Q: How does a nanobody hold a site on alanine racemase that mixes greasy side chains, exposed strand backbone and charges of both signs?

The target is from an unclassified Deinococcus, and may be one domain of the enzyme: APAHLRAHVPLTPVMTVQASVTHLHTVPAGETVSYGGLWRATRDTPVATVGIGYADGYPRNATGRAEVLVAGQRRPVLGRICMDQLMIDVTGLNVQPGDPVTLWTQRELTVTDVAAWGGTVEYEVLTGVGDRVERQMGETP

The starting nanobody is: EVQLVESGGGLVQAGGSLRLSCVASGITISNHTMAWYRQPPGNERDWVATIRRKLFFYADSVKGRFTVSRDNAKNTLYLQMNSLEPEDTATYYCWDFDNKIWGQGTLVTVSS

Modelled complex:
């Protein structure tokens, strides 16, 4: 394709992407939150389940590295990123089901951060999560 | 027949709030990728927000002020607009990416 057509590919960093808290529970000391035991609670820990997983395009290989924003705070993803969900430590936060959880923004927790955690490139993250939205934004209605 | 019908627009002062509705008929939108766009007077349509499955996408200009949602039981897409600014003045349209149809629009005017 001509270079000027490739230069019209929409720039994706101008959007904020969010998912929702779906569930809250306390993980007792000594217990884990997902298969494989990759994270174990050292004390009773309030944990939020967030409705996005690798089947939704979030990079599975970000397990152990990923962070999100919730209630204005950066929080690590606990344990394995699952097919339909991931879990976060909400200790000290007032979080309810339905609350927004930010996956990336233009400034903090960028798509570049997510790609780095997943061992991939920004385009793969965008096509996995936002491809349809990004393509349509580049087309004038 | 298939339609998207927006409502809830009007005149509001800066700092105010409005909630827009987009009622779908002739189709079910529960699993569709749906969006709000706006067209300021004399300008092109600009993307505002999208809901896709379990994810919410917002233009940087509206993040933290606008919230897109849907009520599957009412087959309705919503846009809650808070902290409105004069620059938010536009005709707001809902868009169904799956069926490629526009609503007819609802006018929002934000006065200073």
């Amino acid at each position: 394709a001509p270079a000027h057509l490739r230069a019209h590919v929409p720039l994706t960093p101008v959007m904020t992407v969010q998912a929702s808290v779906t569930h809250l529970h306390t993980v007792p000391a000594g217990e884990t939150v997902s298969y494989g035991g990759l994270w174990r609670a050292t004390r009773d820990t309030p944990v939020a389940t967030v409705g996005i997983g690798y089947a939704d395009g979030y990079p599975r290989n970000a397990t152990g590295r990923a962070e999100v924003l919730v209630a204005g705070q950066r929080r690590p993803v606990l344990g394995r990123i699952c097919m339909d969900q991931l879990m976060i430590d909400v200790t000290g936060l007032n979080v309810q089901p339905g609350d927004p959880v930010t996956l990336w923004t233009q400034r903090e927790l960028t798509v570049t951060d997510v790609a780095a955690w997943g061992g991939t490139v920004e385009y793969e993250v965008l096509t996995g999560v936002g491809d349809r939205v990004e393509r349509q934004m580049g087309e004038t209605p | 027949e298939v339609q998207l019908v927006e409502s809830g627009g009007g005149l509001v002062q800066a700092g105010g709030s409005l909630r827009l509705s987009c009622v779908a008929s002739g189709i079910t939108i529960s699993n569709h990728t749906m969006a709000w766009y706006r067209q300021p007077p004399g300008n092109e349509r600009d993307w505002v927000a999208t809901i896709r499955r379990k994810l919410f996408f917002y233009a940087d200009s509206v993040k933290g002020r606008f919230t897109v949602s849907r009520d599957n039981a009412k087959n309705t897409l919503y846009l809650q607009m808070n902290s409105l600014e004069p620059e938010d003045t536009a005709t707001y349209y809902c868009w169904d990416f799956d069926n490629k149809i526009w609503g007819q629009g609802t006018l929002v005017t934000v006065s200073s």

A: It must cover the greasy parts while finding partners for the polar groups it buries. Initially, its CDR2 loop lies along the target's T16 to A19 strand, with framework and CDR3 residues touching nearby. Numbering is sequential along each chain, not an antibody scheme. All structures and outcomes here are computed, not measured.

Q: Is the A59L mutant a stronger binder?

A: No, it is predicted to bind about as well. Either side chain at this CDR2 position only grazes target V14. Neighbouring binder D60 gains hydrogen bonds to target T16 and Q106, without evident benefit. The starting sequence remains the working design.

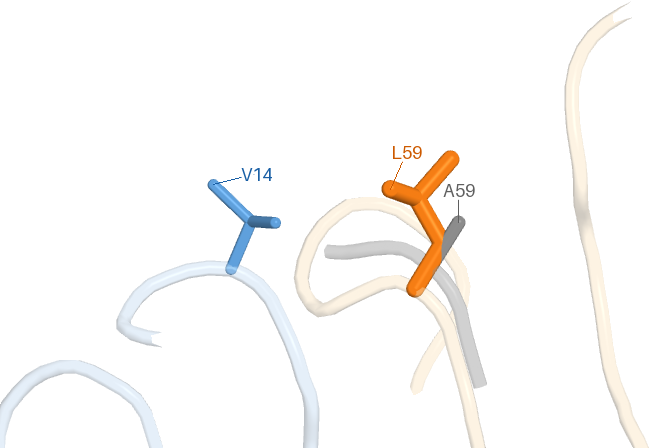
A59L beside target V14, with the old side chain gray, the new one orange and target residues blue. The close-ups each come from a single predicted structure, whose polar contacts are dashed; the discussion ignores those that don't recur across predictions.

Q: Does T33I raise, lower or preserve binding?

A: It lowers predicted binding. T33, in CDR1, lightly brushes target R132 and V133. The mutant has no reliable placement, and such faint contacts don't explain why.

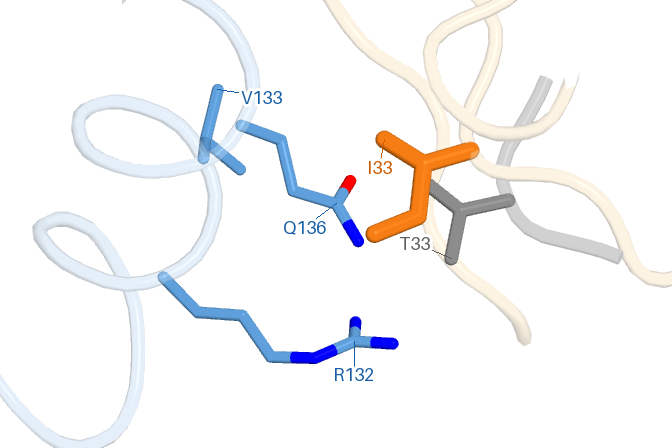
T33I with target R132, V133 and Q136.

Q: What's the effect of F97E, in CDR3?

A: Strongly positive, in the prediction. Phenylalanine merely rests against target Q136, whereas glutamate hydrogen-bonds to it and lies against target R132. An acid probably suits this polar, positively charged spot better than a ring. The framework also gains contacts, binder R45 with target T140 and binder W47 with target Q136. This becomes the working design.

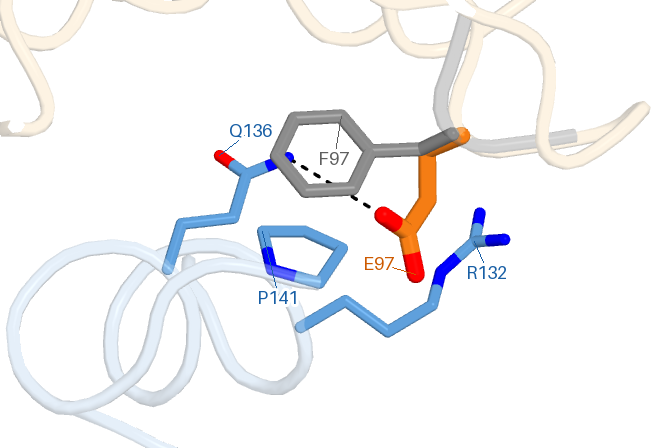
F97E with target R132, Q136 and P141.

Q: Would D98S, next door, lose grip?

A: Yes, its modelled grip loosens. Neither residue holds a steady target contact, but framework contacts with target T140 and Q136 disappear. Perhaps negative charge near target R132 helps even without a fixed pairing.

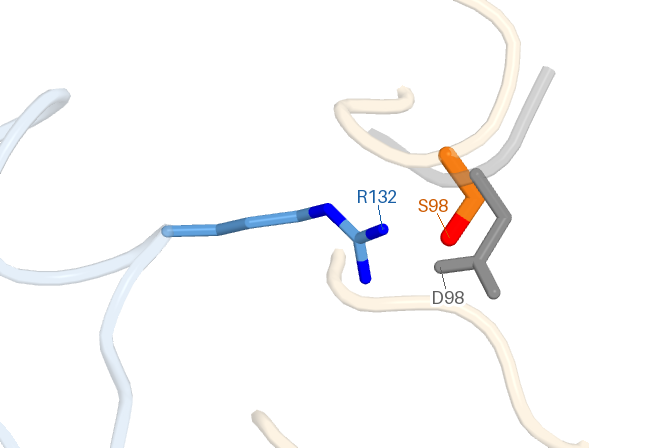
D98S near target R132.

Q: Would F57Q hurt how the binder sticks?

A: Yes, it's predicted to hurt badly. F57, in CDR2, nestles among target M15, V17, V129, G130 and V133. With glutamine, no dependable pose emerges, plausibly because a polar amide is a poor substitute for a ring in a greasy pocket.

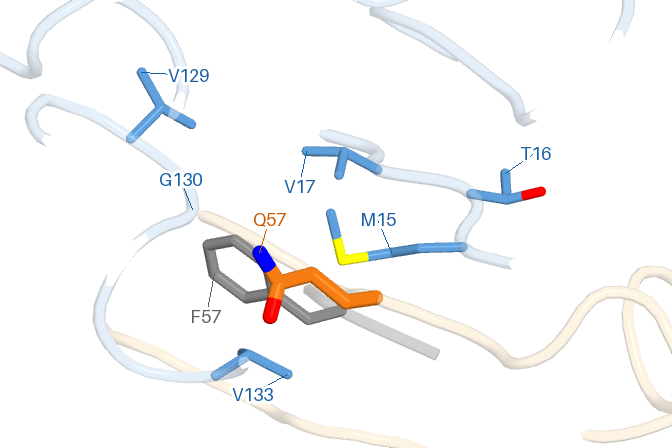
F57Q with target M15, V17, V129, G130 and V133.

Q: Is F57Y/E97K a stronger binder?

A: No, it is expected to be much weaker. Tyrosine hydrogen-bonds to the target's V129 backbone but loses the packing on V129 and G130. Lysine gives up the hydrogen bond to target Q136 and brings positive charge near R132. Either change could be responsible.

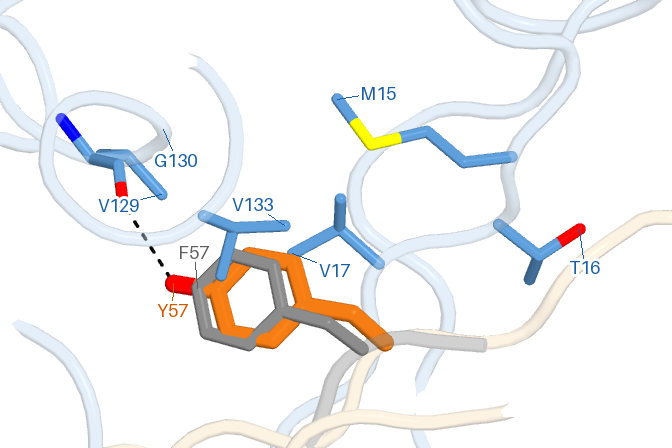
F57Y with target M15, V17, V129, G130 and V133.

Q: Does E97I raise, lower or preserve binding?

A: It lowers computed binding sharply, leaving no trustworthy pose. Isoleucine can neither hydrogen-bond to target Q136 nor complement R132's charge, which suggests that glutamate's advantage lies in its carboxylate.

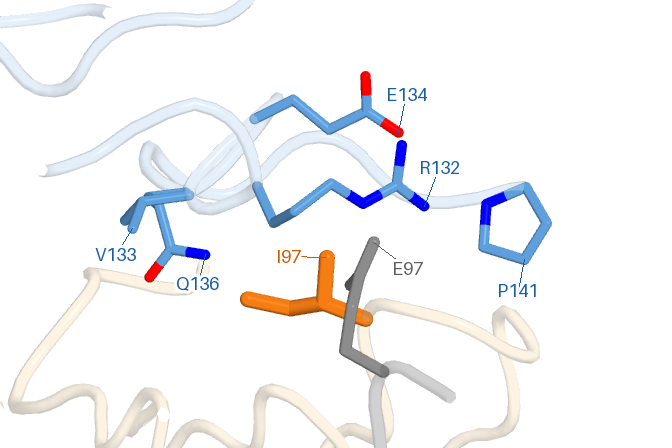
E97I with target R132, V133 and Q136.

Q: What's the effect of R52K/K54R, both in CDR2?

A: Positive, by prediction. K52 keeps arginine's hydrogen bond to the target's V129 backbone. R54 keeps lysine's salt bridge to target D56, its bond to the D84 backbone and its contact with G51, and adds packing on D84. The broader arginine head may fit this acidic patch better, though neither change is tested alone. Both enter the working design.

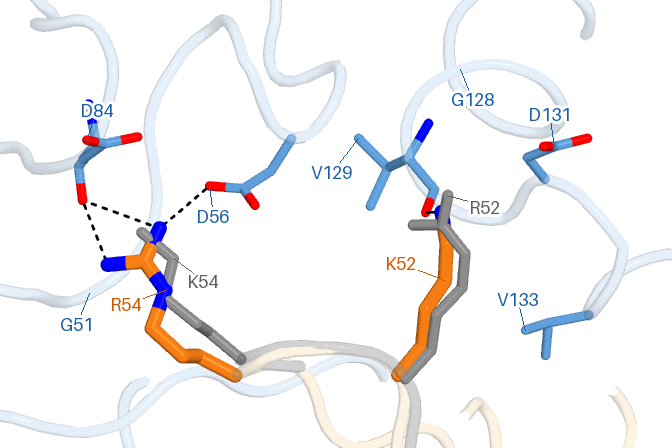
R52K/K54R with target G51, D56, D84 and V129.

Q: Would T33I/A59L/D98E lose grip?

A: No, its predicted grip tightens. I33 packs against target R132, replacing a hydrogen bond that T33 makes in the working design. D98 by now forms a salt bridge with that arginine, and the longer E98 preserves it. L59 still just skims target V14, while binder D60 again gains hydrogen bonds. All three changes are kept, without individual credit. T33I alone is unfavourable in the starting design, so context seems to matter.

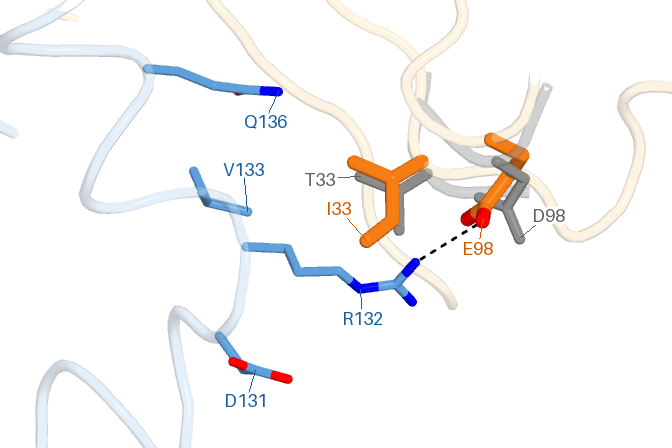
T33I and D98E with target R132, V133 and Q136.

Q: Would K52R/E97K hurt?

A: Yes, it's predicted to hurt severely. R52 retains the bond to the target's V129 backbone but loses lysine's packing on V133. K97 touches target R132 and Q136 without hydrogen-bonding to either. Repulsion from R132 is a likely contributor, although the two changes can't be separated.

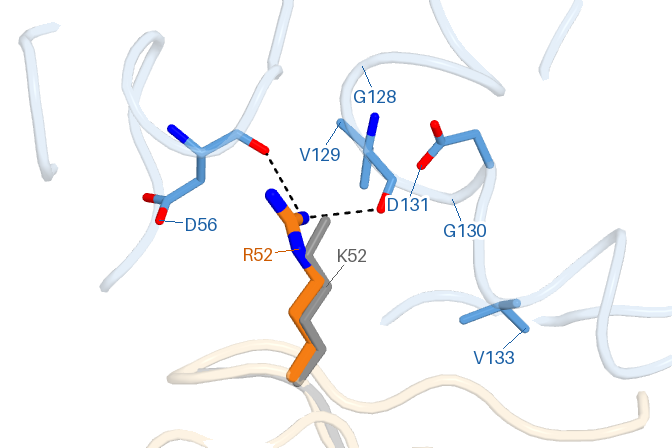
K52R with target V129, D131 and V133.

Q: Is F56R/L59A/E98R a stronger binder?

A: No, it is modelled as far weaker. R56 keeps the backbone pairing with target Q18 but lacks the ring's packing, and A59 remains marginal. R98 forfeits the salt bridge to target R132. Binder E97 takes it over, but lets go of target Q136. Two acids may be needed to serve both partners.

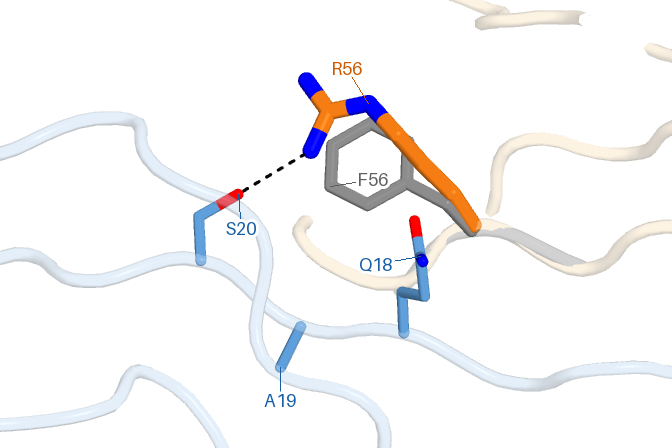
F56R with target Q18, A19 and S20.

Q: Does K52Y/F57M raise, lower or preserve binding?

A: It greatly lowers predicted binding, and no convincing pose remains. The changes remove both the lysine that bonds to the target's V129 backbone and the ring in the adjoining pocket. Either loss might unseat CDR2.

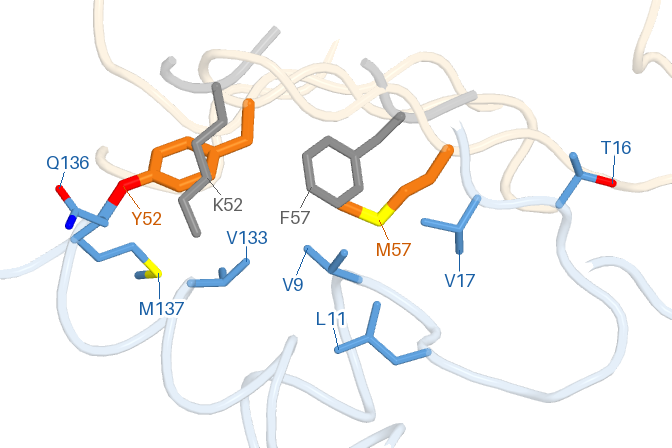
K52Y/F57M with target V17, V133 and M137.

Q: What's the effect of R54S/F57M?

A: Strongly negative in the model, again without a credible pose. Serine is short and uncharged, so it cannot replace the salt bridge to target D56. Flexible methionine may also fill the pocket less well than a flat ring, but its share is unknown.

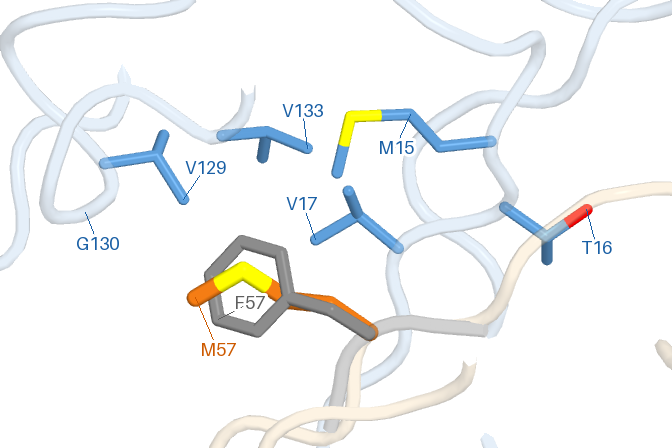
F57M with target M15, V17, V129, G130 and V133.

Q: Would L59W/E97A lose grip?

A: Yes, its grip is expected to loosen considerably. Tryptophan makes fuller contact with target V14 than leucine, but alanine loses the hydrogen bond to target Q136. Binder I33 and Y37 shed contacts too. The missing carboxylate is the likelier cause, given E97I.

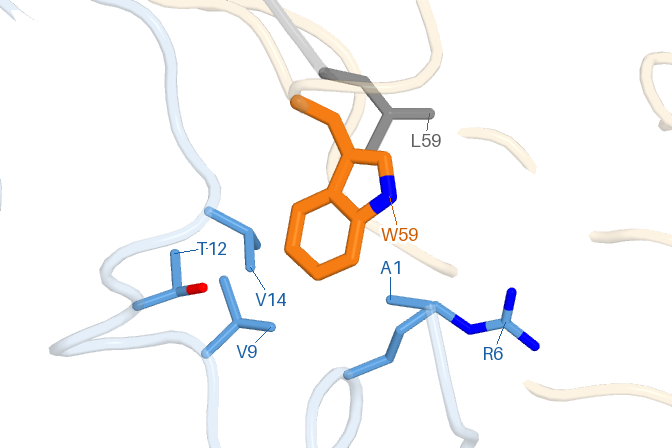
L59W with target T12 and V14.

Q: Would I33H/F56Y/E98D hurt?

A: Yes, it's predicted to hurt. H33 still touches target R132, and adds packing on V133 and a hydrogen bond to Q136. Y56 preserves the contacts with target Q18, and D98 the salt bridge to R132. Binder K52 loses its bond to the target's V129 backbone, but the contacts offer no clear explanation.

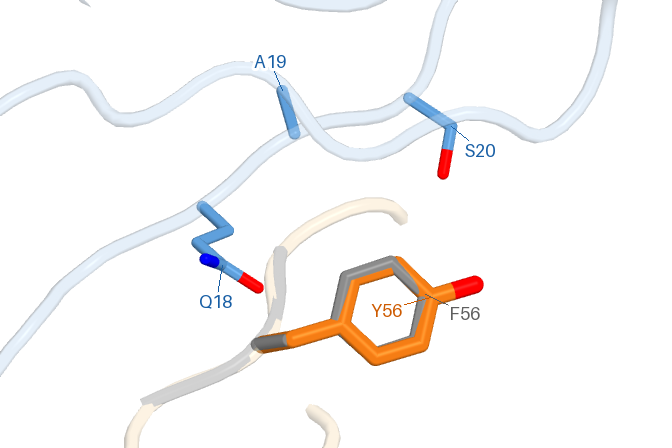
F56Y with target Q18, A19 and S20.

Q: Is F56P/L59A/E97R a stronger binder?

A: No, it is computed to be much weaker, with no reliable placement. Proline lacks a backbone NH and could disrupt pairing with target Q18, while arginine puts a like charge near target R132. Both are more plausible culprits than the peripheral A59.

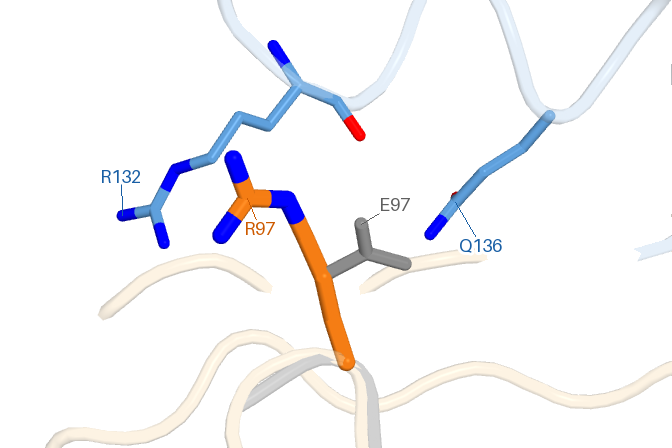
E97R with target R132 and Q136, the mutant laid onto the earlier design's pose.

Q: Does F57L raise, lower or preserve binding?

A: It lowers predicted binding steeply. Leucine still touches target M15 and V17 but no longer reaches V129, G130 or V133, and binder I33, W47 and K52 each lose a contact. Greasiness alone seems insufficient, as the pocket apparently needs the ring's size and shape.

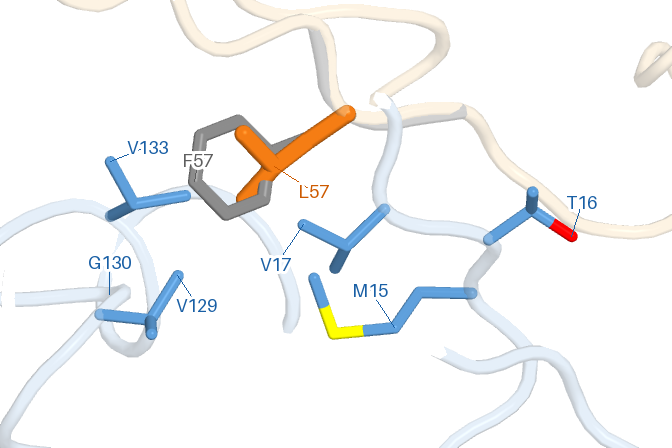
F57L with target M15, V17, V129, G130 and V133.

Q: Which design comes out best?

A: The one carrying T33I/R52K/K54R/A59L/F97E/D98E. It has a confidently modelled interface and is predicted to bind far better than the start.

Its sequence is: EVQLVESGGGLVQAGGSLRLSCVASGITISNHIMAWYRQPPGNERDWVATIKRRLFFYLDSVKGRFTVSRDNAKNTLYLQMNSLEPEDTATYYCWDEENKIWGQGTLVTVSS

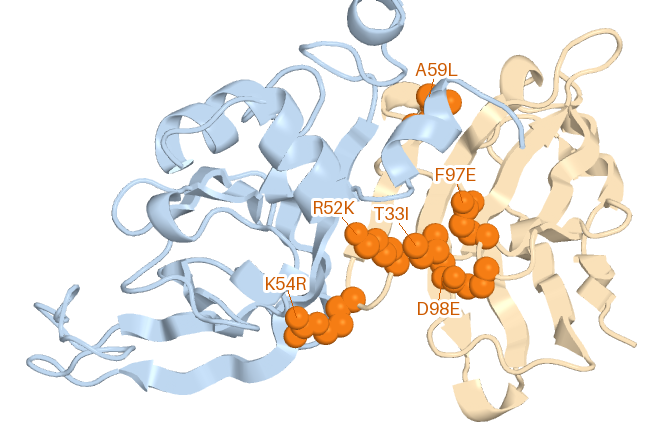
The final complex, target pale blue and binder pale orange, with side chains that differ from the start as orange spheres.

Q: What does this target want from a binder?

A: The predictions favor phenylalanine at binder position 57, spanning the pocket from target M15 and V17 to V133. They favor glutamate at 97 for target Q136, another acid at 98 for R132, arginine at 54 for D56, and lysine at 52 for the V129 backbone, though those last two choices rest on combined changes. Binder F56, Y58 and D60 pair backbone to backbone with target Q18, T16 and V14, while framework Y37, R45, W47 and W102 cover the region from target Q136 to P141. Position 59 appears to matter little, and isoleucine's value at 33 seems to depend on context.

The predictions argue against smaller or polar replacements at 57, greasy or positive residues at 97, removing the acid at 98 and, less certainly, proline in the paired stretch of CDR2.